The target is a bacterial protein of the 2'-5' RNA ligase superfamily. The site is a stretch of β-strand surface bordered by a helix and a loop, and the binder is a nanobody.

Target sequence: MQGMDPLILTLALDEASFARFDGERHAHFPRERNLIPAHVTLFHKLPGEEETAIAAVLTEVAGGRGPLLLACTGVRFLGRGVAYVLEGGGYGALRGELALRFAPWLGAQDKQAIRPHVTIQNKVTPQRARDLAARLEARFEPFPVSGEGLLLWRYRGGPWEPAGRFDFNGGAA

Starting nanobody: QLQLVESGGGLVQAGGSMRLSCAASRNSYILSMGWHRQAPGKQRELVAKIISGSTEYADSVKGRFTISRDNTKNTVYLQMNSLKVEDTAVYYCAATSVIRHKEYWGQGTQVTVSS

Structure prediction before any mutation:
């Protein structure tokens, strides 16, 4: 039965931010294991069989709001990798609204609060990750990041398959 | 960054068949792909489009043309059967990427159907 693979939901970033994060992911993530783009996760595992219903909710929620204003505020060591940390008041509110709408479909991982972040390295030795984190922290300066919509993906056992894009184009007009 | 490369056009006799291919560059994250065509003196028109396995066809090609997609190669195909002189046009591949908010176009490939 097609449509049984799980879905992933991420925040669509402004073009400059995406290019910056994805470029750093290309530079620091092991090449053979870098199968997906740089991303800011909202939900890790939504039911694939509900794709049509999920897309309808995403259309409605995205259409009722403007851009999500965030900032990249630091670097975080992940043990075997490194992420950039994002902050901004609207991420939690957006995720909370979606979590209410998706309540019957959320697993345990997705019911937990998450801090928005962009992983640029994982699956390396702790020493390599610690070295990268230190280098980035030494030069780090905060920068703005805008969320421009919602991206829906199908998990296909490795690379993610695009399933939809839902732009923030309401609310602020 | 998104580049589309068409192939497969050329000359074919009426009643014959032809297959067009369009490959998108790596890391393109393609949401939809499709084909448009433009005959001399006419406006560009949609021929076929595929999104998430759903297909859409212009009425003039239904039953004769089939669009399909190989996601592992980021490639879309247009199988054109029972070709008519009226199918003569430049055929353009079009695609949208989930990463960017715009539509991308190939350079086009000529299909000429002779009687």
């Amino acid at each position: 039965m097609q449509g049984m693979d799980p879905l992933i939901l991420t925040l669509a970033l402004d073009e400059a931010s995406f290019a910056r994060f994805d470029g750093e992911r290309h530079a620091h993530f092991p090449r053979e294991r870098n199968l997906i783009p740089a991303h800011v996760t909202l939900f890790h595992k939504l039911p694939g069989e509900e794709e049509t219903a999920i897309a309808a909710v995403l259309t409605e929620v995205a259409g009722g709001r403007g851009p999500l204003l965030l900032a990249c505020t630091g670097v975080r060591f992940l043990g075997r990798g490194v992420a950039y940390v994002l902050e901004g008041g609207g991420y939690g509110a957006l995720r909370g609204e979606l979590a209410l709408r998706f309540a019957p479909w959320l697993g345990a991982q997705d019911k937990q609060a998450i801090r928005p972040h962009v992983t640029i390295q994982n699956k390396v030795t702790p020493q390599r990750a610690r070295d990268l984190a230190a280098r980035l922290e030494a030069r780090f300066e905060p920068f703005p990041v805008s969320g421009e919509g919602l991206l829906l993906w199908r998990y296909r056992g490795g690379p993610w398959e695009p399933a939809g894009r839902f732009d923030f184009n309401g609310g602020a007009a | 960054q998104l580049q589309l490369v068409e192939s497969g056009g050329g000359l074919v006799q009426a009643g014959g068949s032809m297959r067009l291919s369009c490959a998108a560059s790596r890391n393109s994250y393609i949401l939809s792909m499709g084909w448009h065509r433009q005959a001399p003196g006419k406006q560009r028109e949609l021929v076929a489009k595929i999104i998430s396995g759903s297909t859409e066809y212009a009425d003039s090609v239904k039953g004769r043309f089939t669009i399909s997609r190989d996601n592992t190669k980021n490639t879309v195909y247009l199988q054109m059967n029972s070709l008519k002189v009226e199918d003569t046009a430049v055929y353009y591949c079009a695609a949208t990427s989930v990463i960017r908010h715009k539509e991308y176009w190939g350079q086009g490939t000529q299909v000429t159907v002779s009687s």

All structures and outcomes here are computed, so statements about binding describe the predicted quality of an interface that no experiment has tested. Residues are numbered sequentially along each chain, not by an antibody scheme.

On the target, the strands carry Leu151, Trp153, Arg154 and the run from Trp160 to Arg165. The helix supplies Glu15 and Phe18, and the loop Leu35 to Pro37. Each mutant is built on and compared with the reference, the best design so far, which at first is the starting nanobody.

## Mutant 1

Leu31→Arg/Arg100→Leu replaces a CDR1 leucine lying against target Pro162, Ala163 and Gly164, and a CDR3 arginine salt-bridged to target Glu15. The pair is predicted to diminish binding sharply, and the nanobody cannot be placed reliably. A charge on a nonpolar patch and a lost salt bridge are both plausible causes.

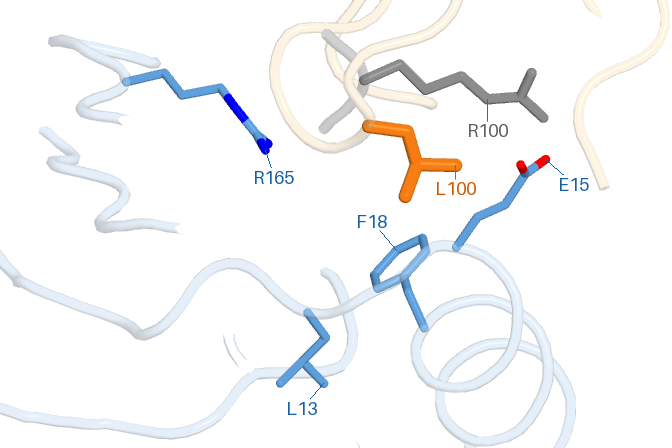
Arg100→Leu near target Leu13, Glu15, Phe18 and Arg165, with the old side chain gray, the new one orange and target residues blue. The close-ups each come from a single predicted structure, whose polar contacts are dashed; the discussion ignores those that don't recur across predictions.

## Mutant 2

In Asn27→Gln/Ser52→Phe, the CDR1 asparagine has no lasting target contact, while the CDR2 serine hydrogen-bonds to target Arg154. Predicted binding is greatly diminished, with no trustworthy pose. Phenylalanine is bulky and cannot make the serine's side-chain bond, so it is the likelier culprit, though the changes are not separated.

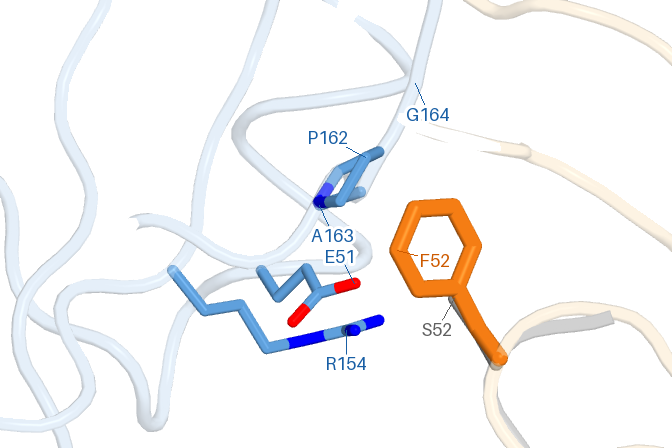
Ser52→Phe laid onto the reference pose, near target Arg154, Pro162, Ala163 and Gly164.

## Mutant 3

Ile51→Arg/Arg100→Asn alters a CDR2 isoleucine with no steady partner and the CDR3 arginine that pairs with target Glu15. Together they are predicted to boost binding, and this mutant becomes the reference.

Asn100 rests against Glu15 and hydrogen-bonds to it, while Arg51 grazes target Gly164 and Arg165. Binder Val98 loses its packing against Arg165, and binder Ile99 loses its contact with target Trp153 and its backbone bond to Arg165. A neutral polar residue can apparently stand in for the salt bridge, but the contacts do not show which change brings the gain.

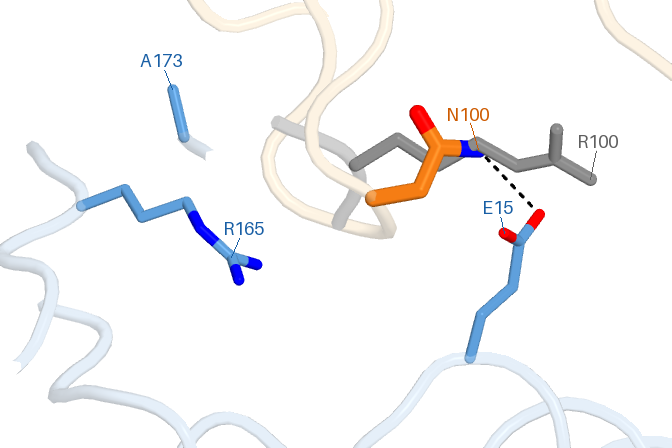
Arg100→Asn with target Glu15, Arg165 and Ala173.

## Mutant 4

Tyr29→Leu/Leu31→Tyr swaps two CDR1 residues: the tyrosine against target Pro37 and Trp153, and the leucine against target Pro162 and Gly164. The swap is predicted to diminish binding severely, and no dependable complex emerges. Position 29 may need its ring, position 31 may lack room for one, or both.

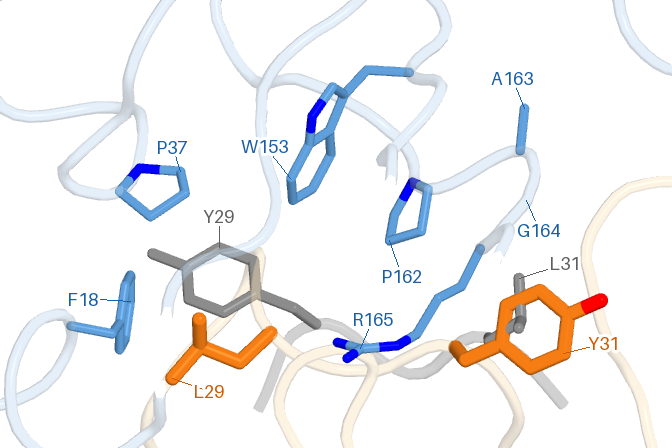
Tyr29→Leu/Leu31→Tyr near target Pro37, Trp153, Pro162 and Gly164.

## Mutant 5

Ser52→Asp/Val98→Trp changes the serine bonded to target Arg154 and a CDR3 valine that sits among target Leu151, Trp153 and Pro162, with a backbone bond to Arg165. Modelled binding is much diminished, and the pose is unresolved. Aspartate could in principle pair with Arg154, so suspicion falls more on tryptophan crowding the valine's niche.

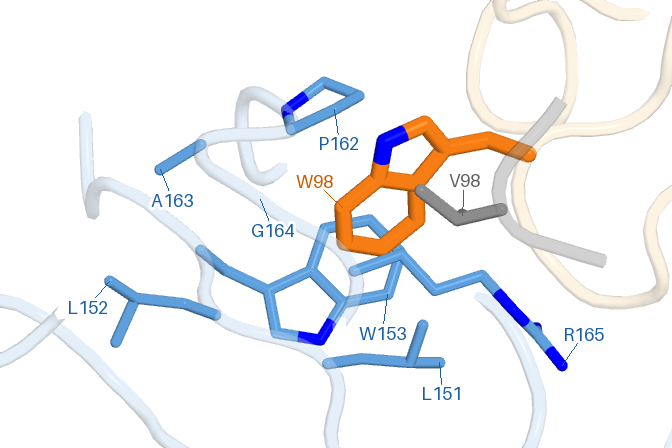
Val98→Trp among target Leu151, Trp153, Pro162 and Arg165.

## Mutant 6

Next comes Leu31→Val/His101→Tyr. The leucine touches target Pro162 and Gly164, and the CDR3 histidine lies against target Asp167 while hydrogen-bonding to Glu148, Arg165 and the backbone of Ala172. These changes are predicted to diminish binding strongly, leaving no reliable pose. Valine may fall short of the strand, or tyrosine may not fit the histidine's surroundings.

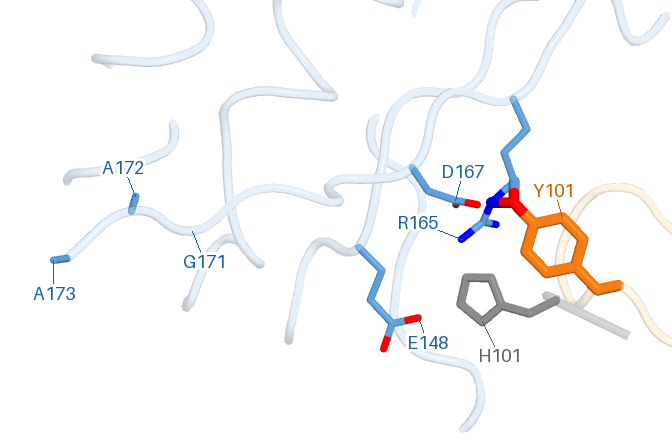
His101→Tyr with target Glu148, Arg165, Asp167 and Ala172.

## Mutant 7

Glu103→Thr removes a CDR3 charge that has no stable contact with the target. It is predicted to boost binding and is carried into the new reference.

Thr103 has no steady partner either. Elsewhere, binder Ile99 regains its backbone bond to target Arg165, binder His101 trades its hydrogen bond to that arginine for packing, and binder Val98 loses target Leu151. The effect looks indirect, perhaps through the shape or overall charge of CDR3.

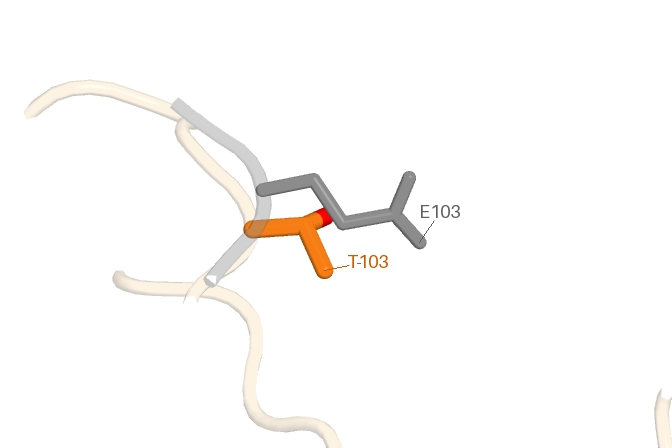
Glu103→Thr, with no target residue near enough to draw.

## Mutant 8

Val98→Phe enlarges the residue that meets target Trp153 and Pro162 and makes a backbone bond to Arg165. On its own, it is predicted to diminish binding greatly.

Phe98 keeps those contacts and adds packing against target Leu151, Gly164 and Arg165. However, the nanobody shifts, its Leu31 leaving Gly164 and its Ser52 losing the bond to target Arg154. The ring seems to gain local contact by displacing the other loops.

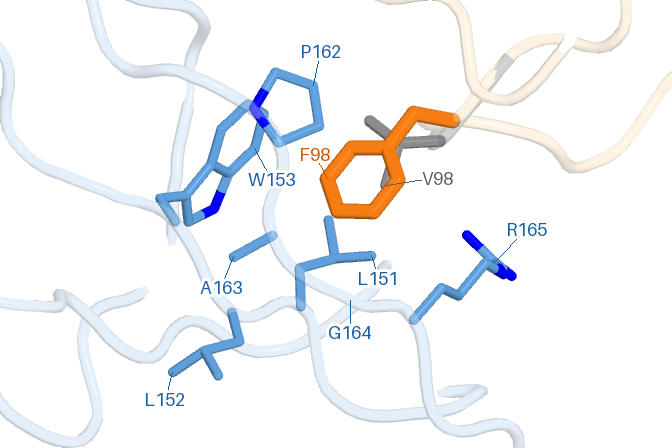
Val98→Phe among target Leu151, Trp153, Pro162, Gly164 and Arg165.

## Mutant 9

Lys102→Gly removes a CDR3 side chain that forms a salt bridge with target Glu15. The change diminishes predicted binding. Gly102 makes no lasting contact, and new hydrogen bonds from binder His101 to target Glu148 and Arg165 do not make up the difference. The lost charge pair is the likely cost, possibly along with a more flexible loop.

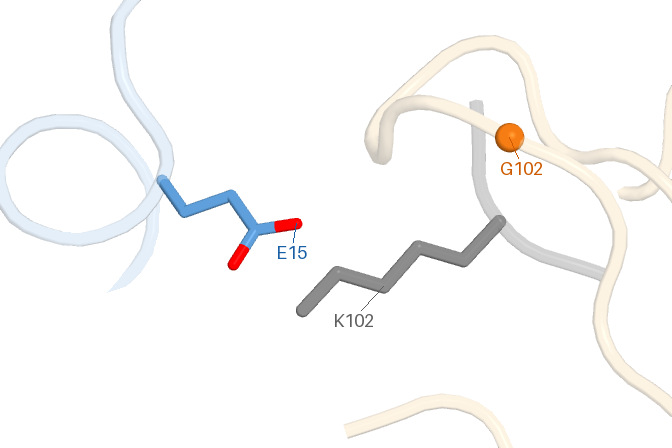
Lys102→Gly beside target Glu15.

## Mutant 10

Tyr29→Trp/His101→Ala enlarges the ring lying on target Pro37 and Trp153, and trims a histidine that touches target Arg165 and Ala173 and hydrogen-bonds to Asp167. Predicted binding gets a boost, and both changes enter the reference.

Trp29 retains the tyrosine's partners and also reaches target Leu35 and Ile36, while Ala101 keeps only Arg165. Wider coverage of the nonpolar loop is a reasonable explanation, although neither change is tested alone. The histidine's bond appears dispensable in this setting.

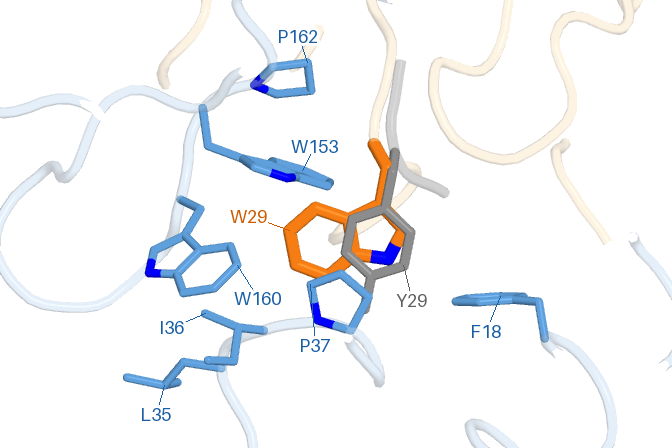
Tyr29→Trp with target Leu35, Ile36, Pro37 and Trp153.

## Mutant 11

Lys102→Tyr puts an aromatic ring in place of the lysine paired with target Glu15. This is predicted to diminish binding steeply, and no credible pose is found. Tyrosine, like glycine, gives up the positive charge, and its bulk may account for the heavier penalty.

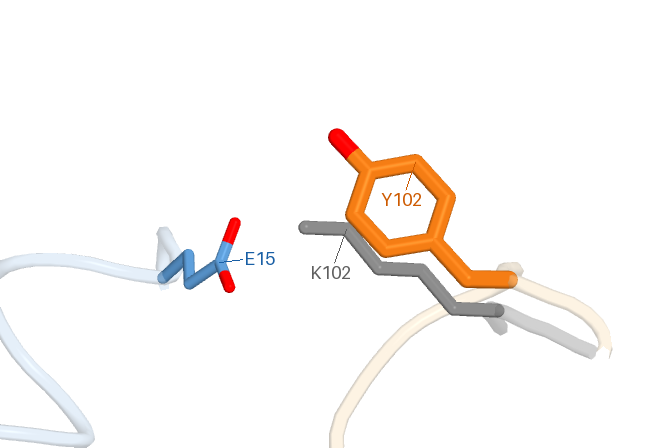
Lys102→Tyr laid onto the reference pose, beside target Glu15.

## Mutant 12

Asn100→Ser shortens a CDR3 residue that now only brushes target Glu15 and Arg165. Computed binding is diminished. Ser100 makes the same light contacts. Binder Ile99 loses target Trp153 and binder Ala101 loses Arg165, while binder Ser52 gains a bond to target Glu161 and binder Val98 regains target Leu151. These mixed shifts do not clearly explain the result.

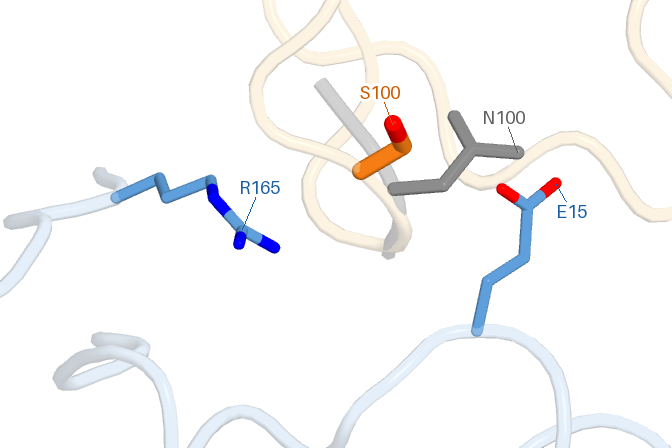
Asn100→Ser with target Glu15 and Arg165.

## Mutant 13

Leu31→Asp/Ile99→Val changes the leucine covering target Pro162 to Gly164, and a CDR3 isoleucine that nestles against target Phe18, Pro37 and Trp153 with a backbone bond to Arg165. The combination is predicted to diminish binding by a wide margin.

Asp31 only skims Pro162, and Val99 loses Pro37 but keeps the rest. Both changes withdraw nonpolar surface, and the carboxylate probably suits the uncharged patch poorly.

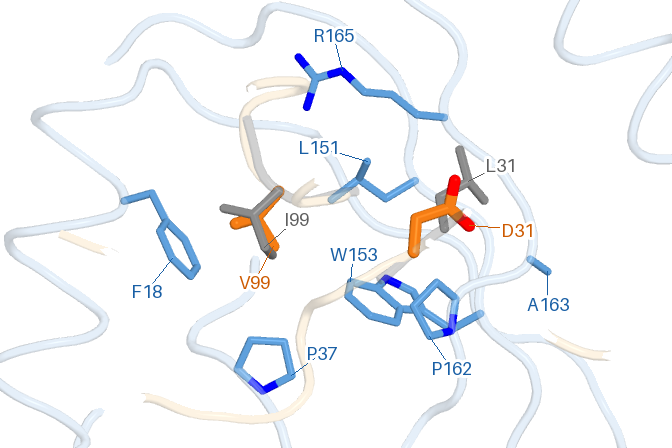
Leu31→Asp/Ile99→Val near target Phe18, Pro37, Trp153, Pro162 and Ala163.

## Mutant 14

Leu31→Trp replaces only the leucine on target Pro162, Ala163 and Gly164. Predicted binding is sharply diminished. Trp31 still meets Pro162 and Gly164 but loses Ala163. Hydrophobicity alone appears insufficient here, and this stretch of strand probably fits leucine's size and shape better than a broad, rigid ring.

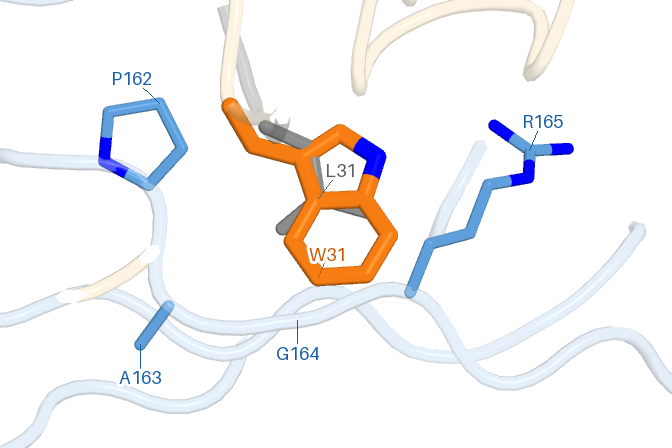
Leu31→Trp over target Pro162, Ala163, Gly164 and Arg165.

## Mutant 15

Ile99→Trp enlarges the side chain lodged among target Phe18, Pro37 and Trp153. It is predicted to diminish binding heavily. Trp99 keeps Phe18 and the backbone bond to target Arg165, but loses the other two partners. Binder Leu31 and Ala101 each lose a contact as well, though Ser52 and Val98 gain some. The indole is likely too large to settle where isoleucine does.

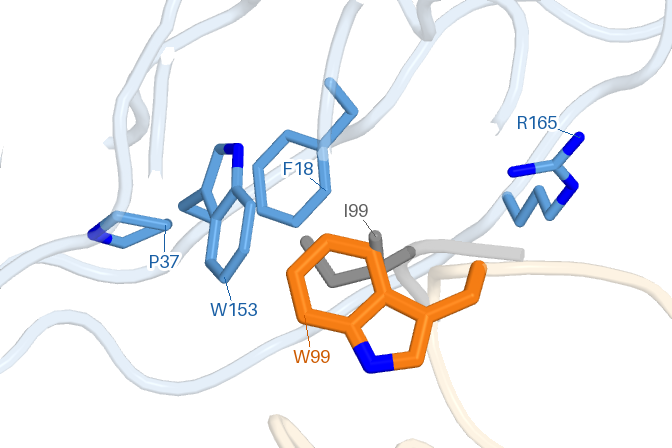
Ile99→Trp with target Phe18, Pro37, Trp153 and Arg165.

## Mutant 16

Trp29→Leu/Leu31→Asp alters the tryptophan spanning target Leu35 to Pro37 and Trp153, and the leucine on target Pro162 to Gly164. The changes greatly diminish modelled binding, and the nanobody has no settled position. Each has appeared in another poorly scoring pair, which suggests that CDR1 needs its nonpolar coverage without showing which loss matters more.

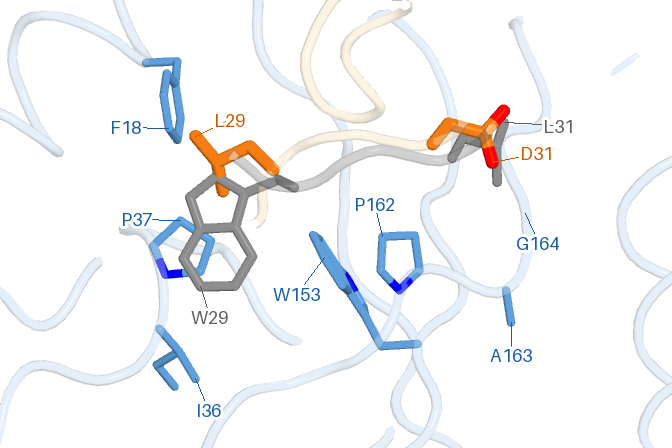
Trp29→Leu/Leu31→Asp near target Ile36, Pro37, Trp153 and Pro162 to Gly164.

## Mutant 17

Ile99→Tyr/Ala101→Glu replaces the isoleucine against target Phe18, Pro37 and Trp153, and the alanine against target Arg165. Binding is predicted to be far diminished, with a pose too uncertain to interpret. Glutamate might pair with Arg165 but could be repelled by target Asp167, and tyrosine may fit as poorly as tryptophan at position 99.

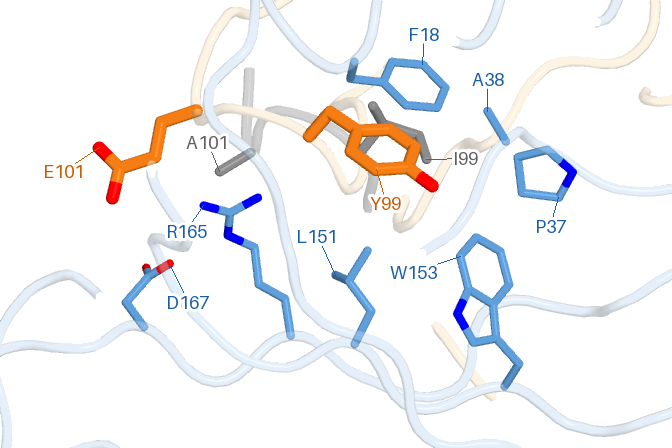
Ile99→Tyr/Ala101→Glu near target Phe18, Pro37, Trp153, Arg165 and Asp167.

## Mutant 18

Arg51→Thr shortens the CDR2 arginine that lightly meets target Ala163, Gly164 and Arg165. The change is predicted to diminish binding, so the reference stands. Thr51 has no steady target contact. Arginine's reach or charge may help, though such faint contacts offer only a partial explanation.

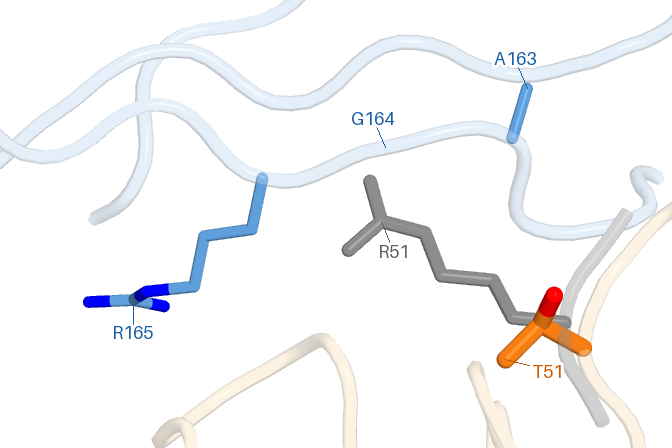
Arg51→Thr beside target Ala163, Gly164 and Arg165.

## The best design

Mutant 10 ranks highest, carrying Tyr29→Trp/Ile51→Arg/Arg100→Asn/His101→Ala/Glu103→Thr. Together these changes are predicted to boost binding greatly over the start, and the modelled interface is of moderate confidence.

Final nanobody: QLQLVESGGGLVQAGGSMRLSCAASRNSWILSMGWHRQAPGKQRELVAKIRSGSTEYADSVKGRFTISRDNTKNTVYLQMNSLKVEDTAVYYCAATSVINAKTYWGQGTQVTVSS

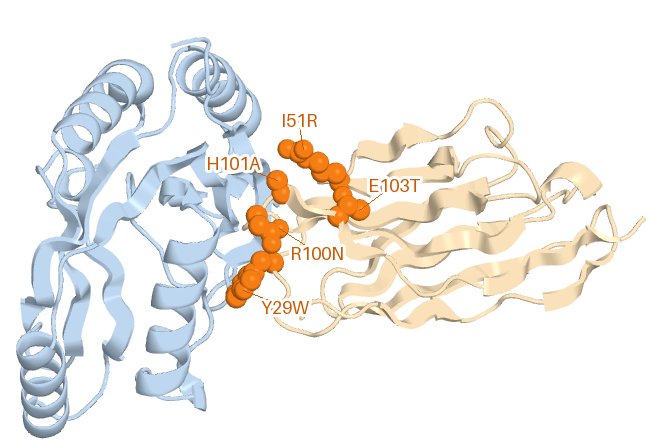
The whole final complex, with the target pale blue, the binder pale orange and side chains that differ from the start as orange spheres.

## What this target wants

The predictions favor a nonpolar core built from CDR1 and CDR3. Binder position 29 suits a large aromatic, with tryptophan covering target Leu35 to Pro37 and Trp153. The other core positions prefer aliphatic side chains of particular sizes: Leu31 on target Pro162 to Gly164, Val98 against target Trp153 and Pro162, and Ile99 among target Phe18, Pro37 and Trp153. Val98 and Ile99 also make backbone hydrogen bonds to target Arg165.

Around that core, the favored design pairs binder Lys102 with target Glu15, binder Ser52 with target Arg154, and the framework's Asn71 with target Glu161. Within the binder, arginine is preferred to threonine at 51, asparagine to serine at 100, and threonine to glutamate at 103, while alanine is accommodated at 101.

The predictions argue most directly against large aromatics at 31, 98 and 99, and against giving up Lys102. Charge at 31, leucine at 29 and replacements for Ser52 also look unfavorable, although these are seen only in paired changes. Extra contact at one position is best avoided when it pushes the other loops off their partners.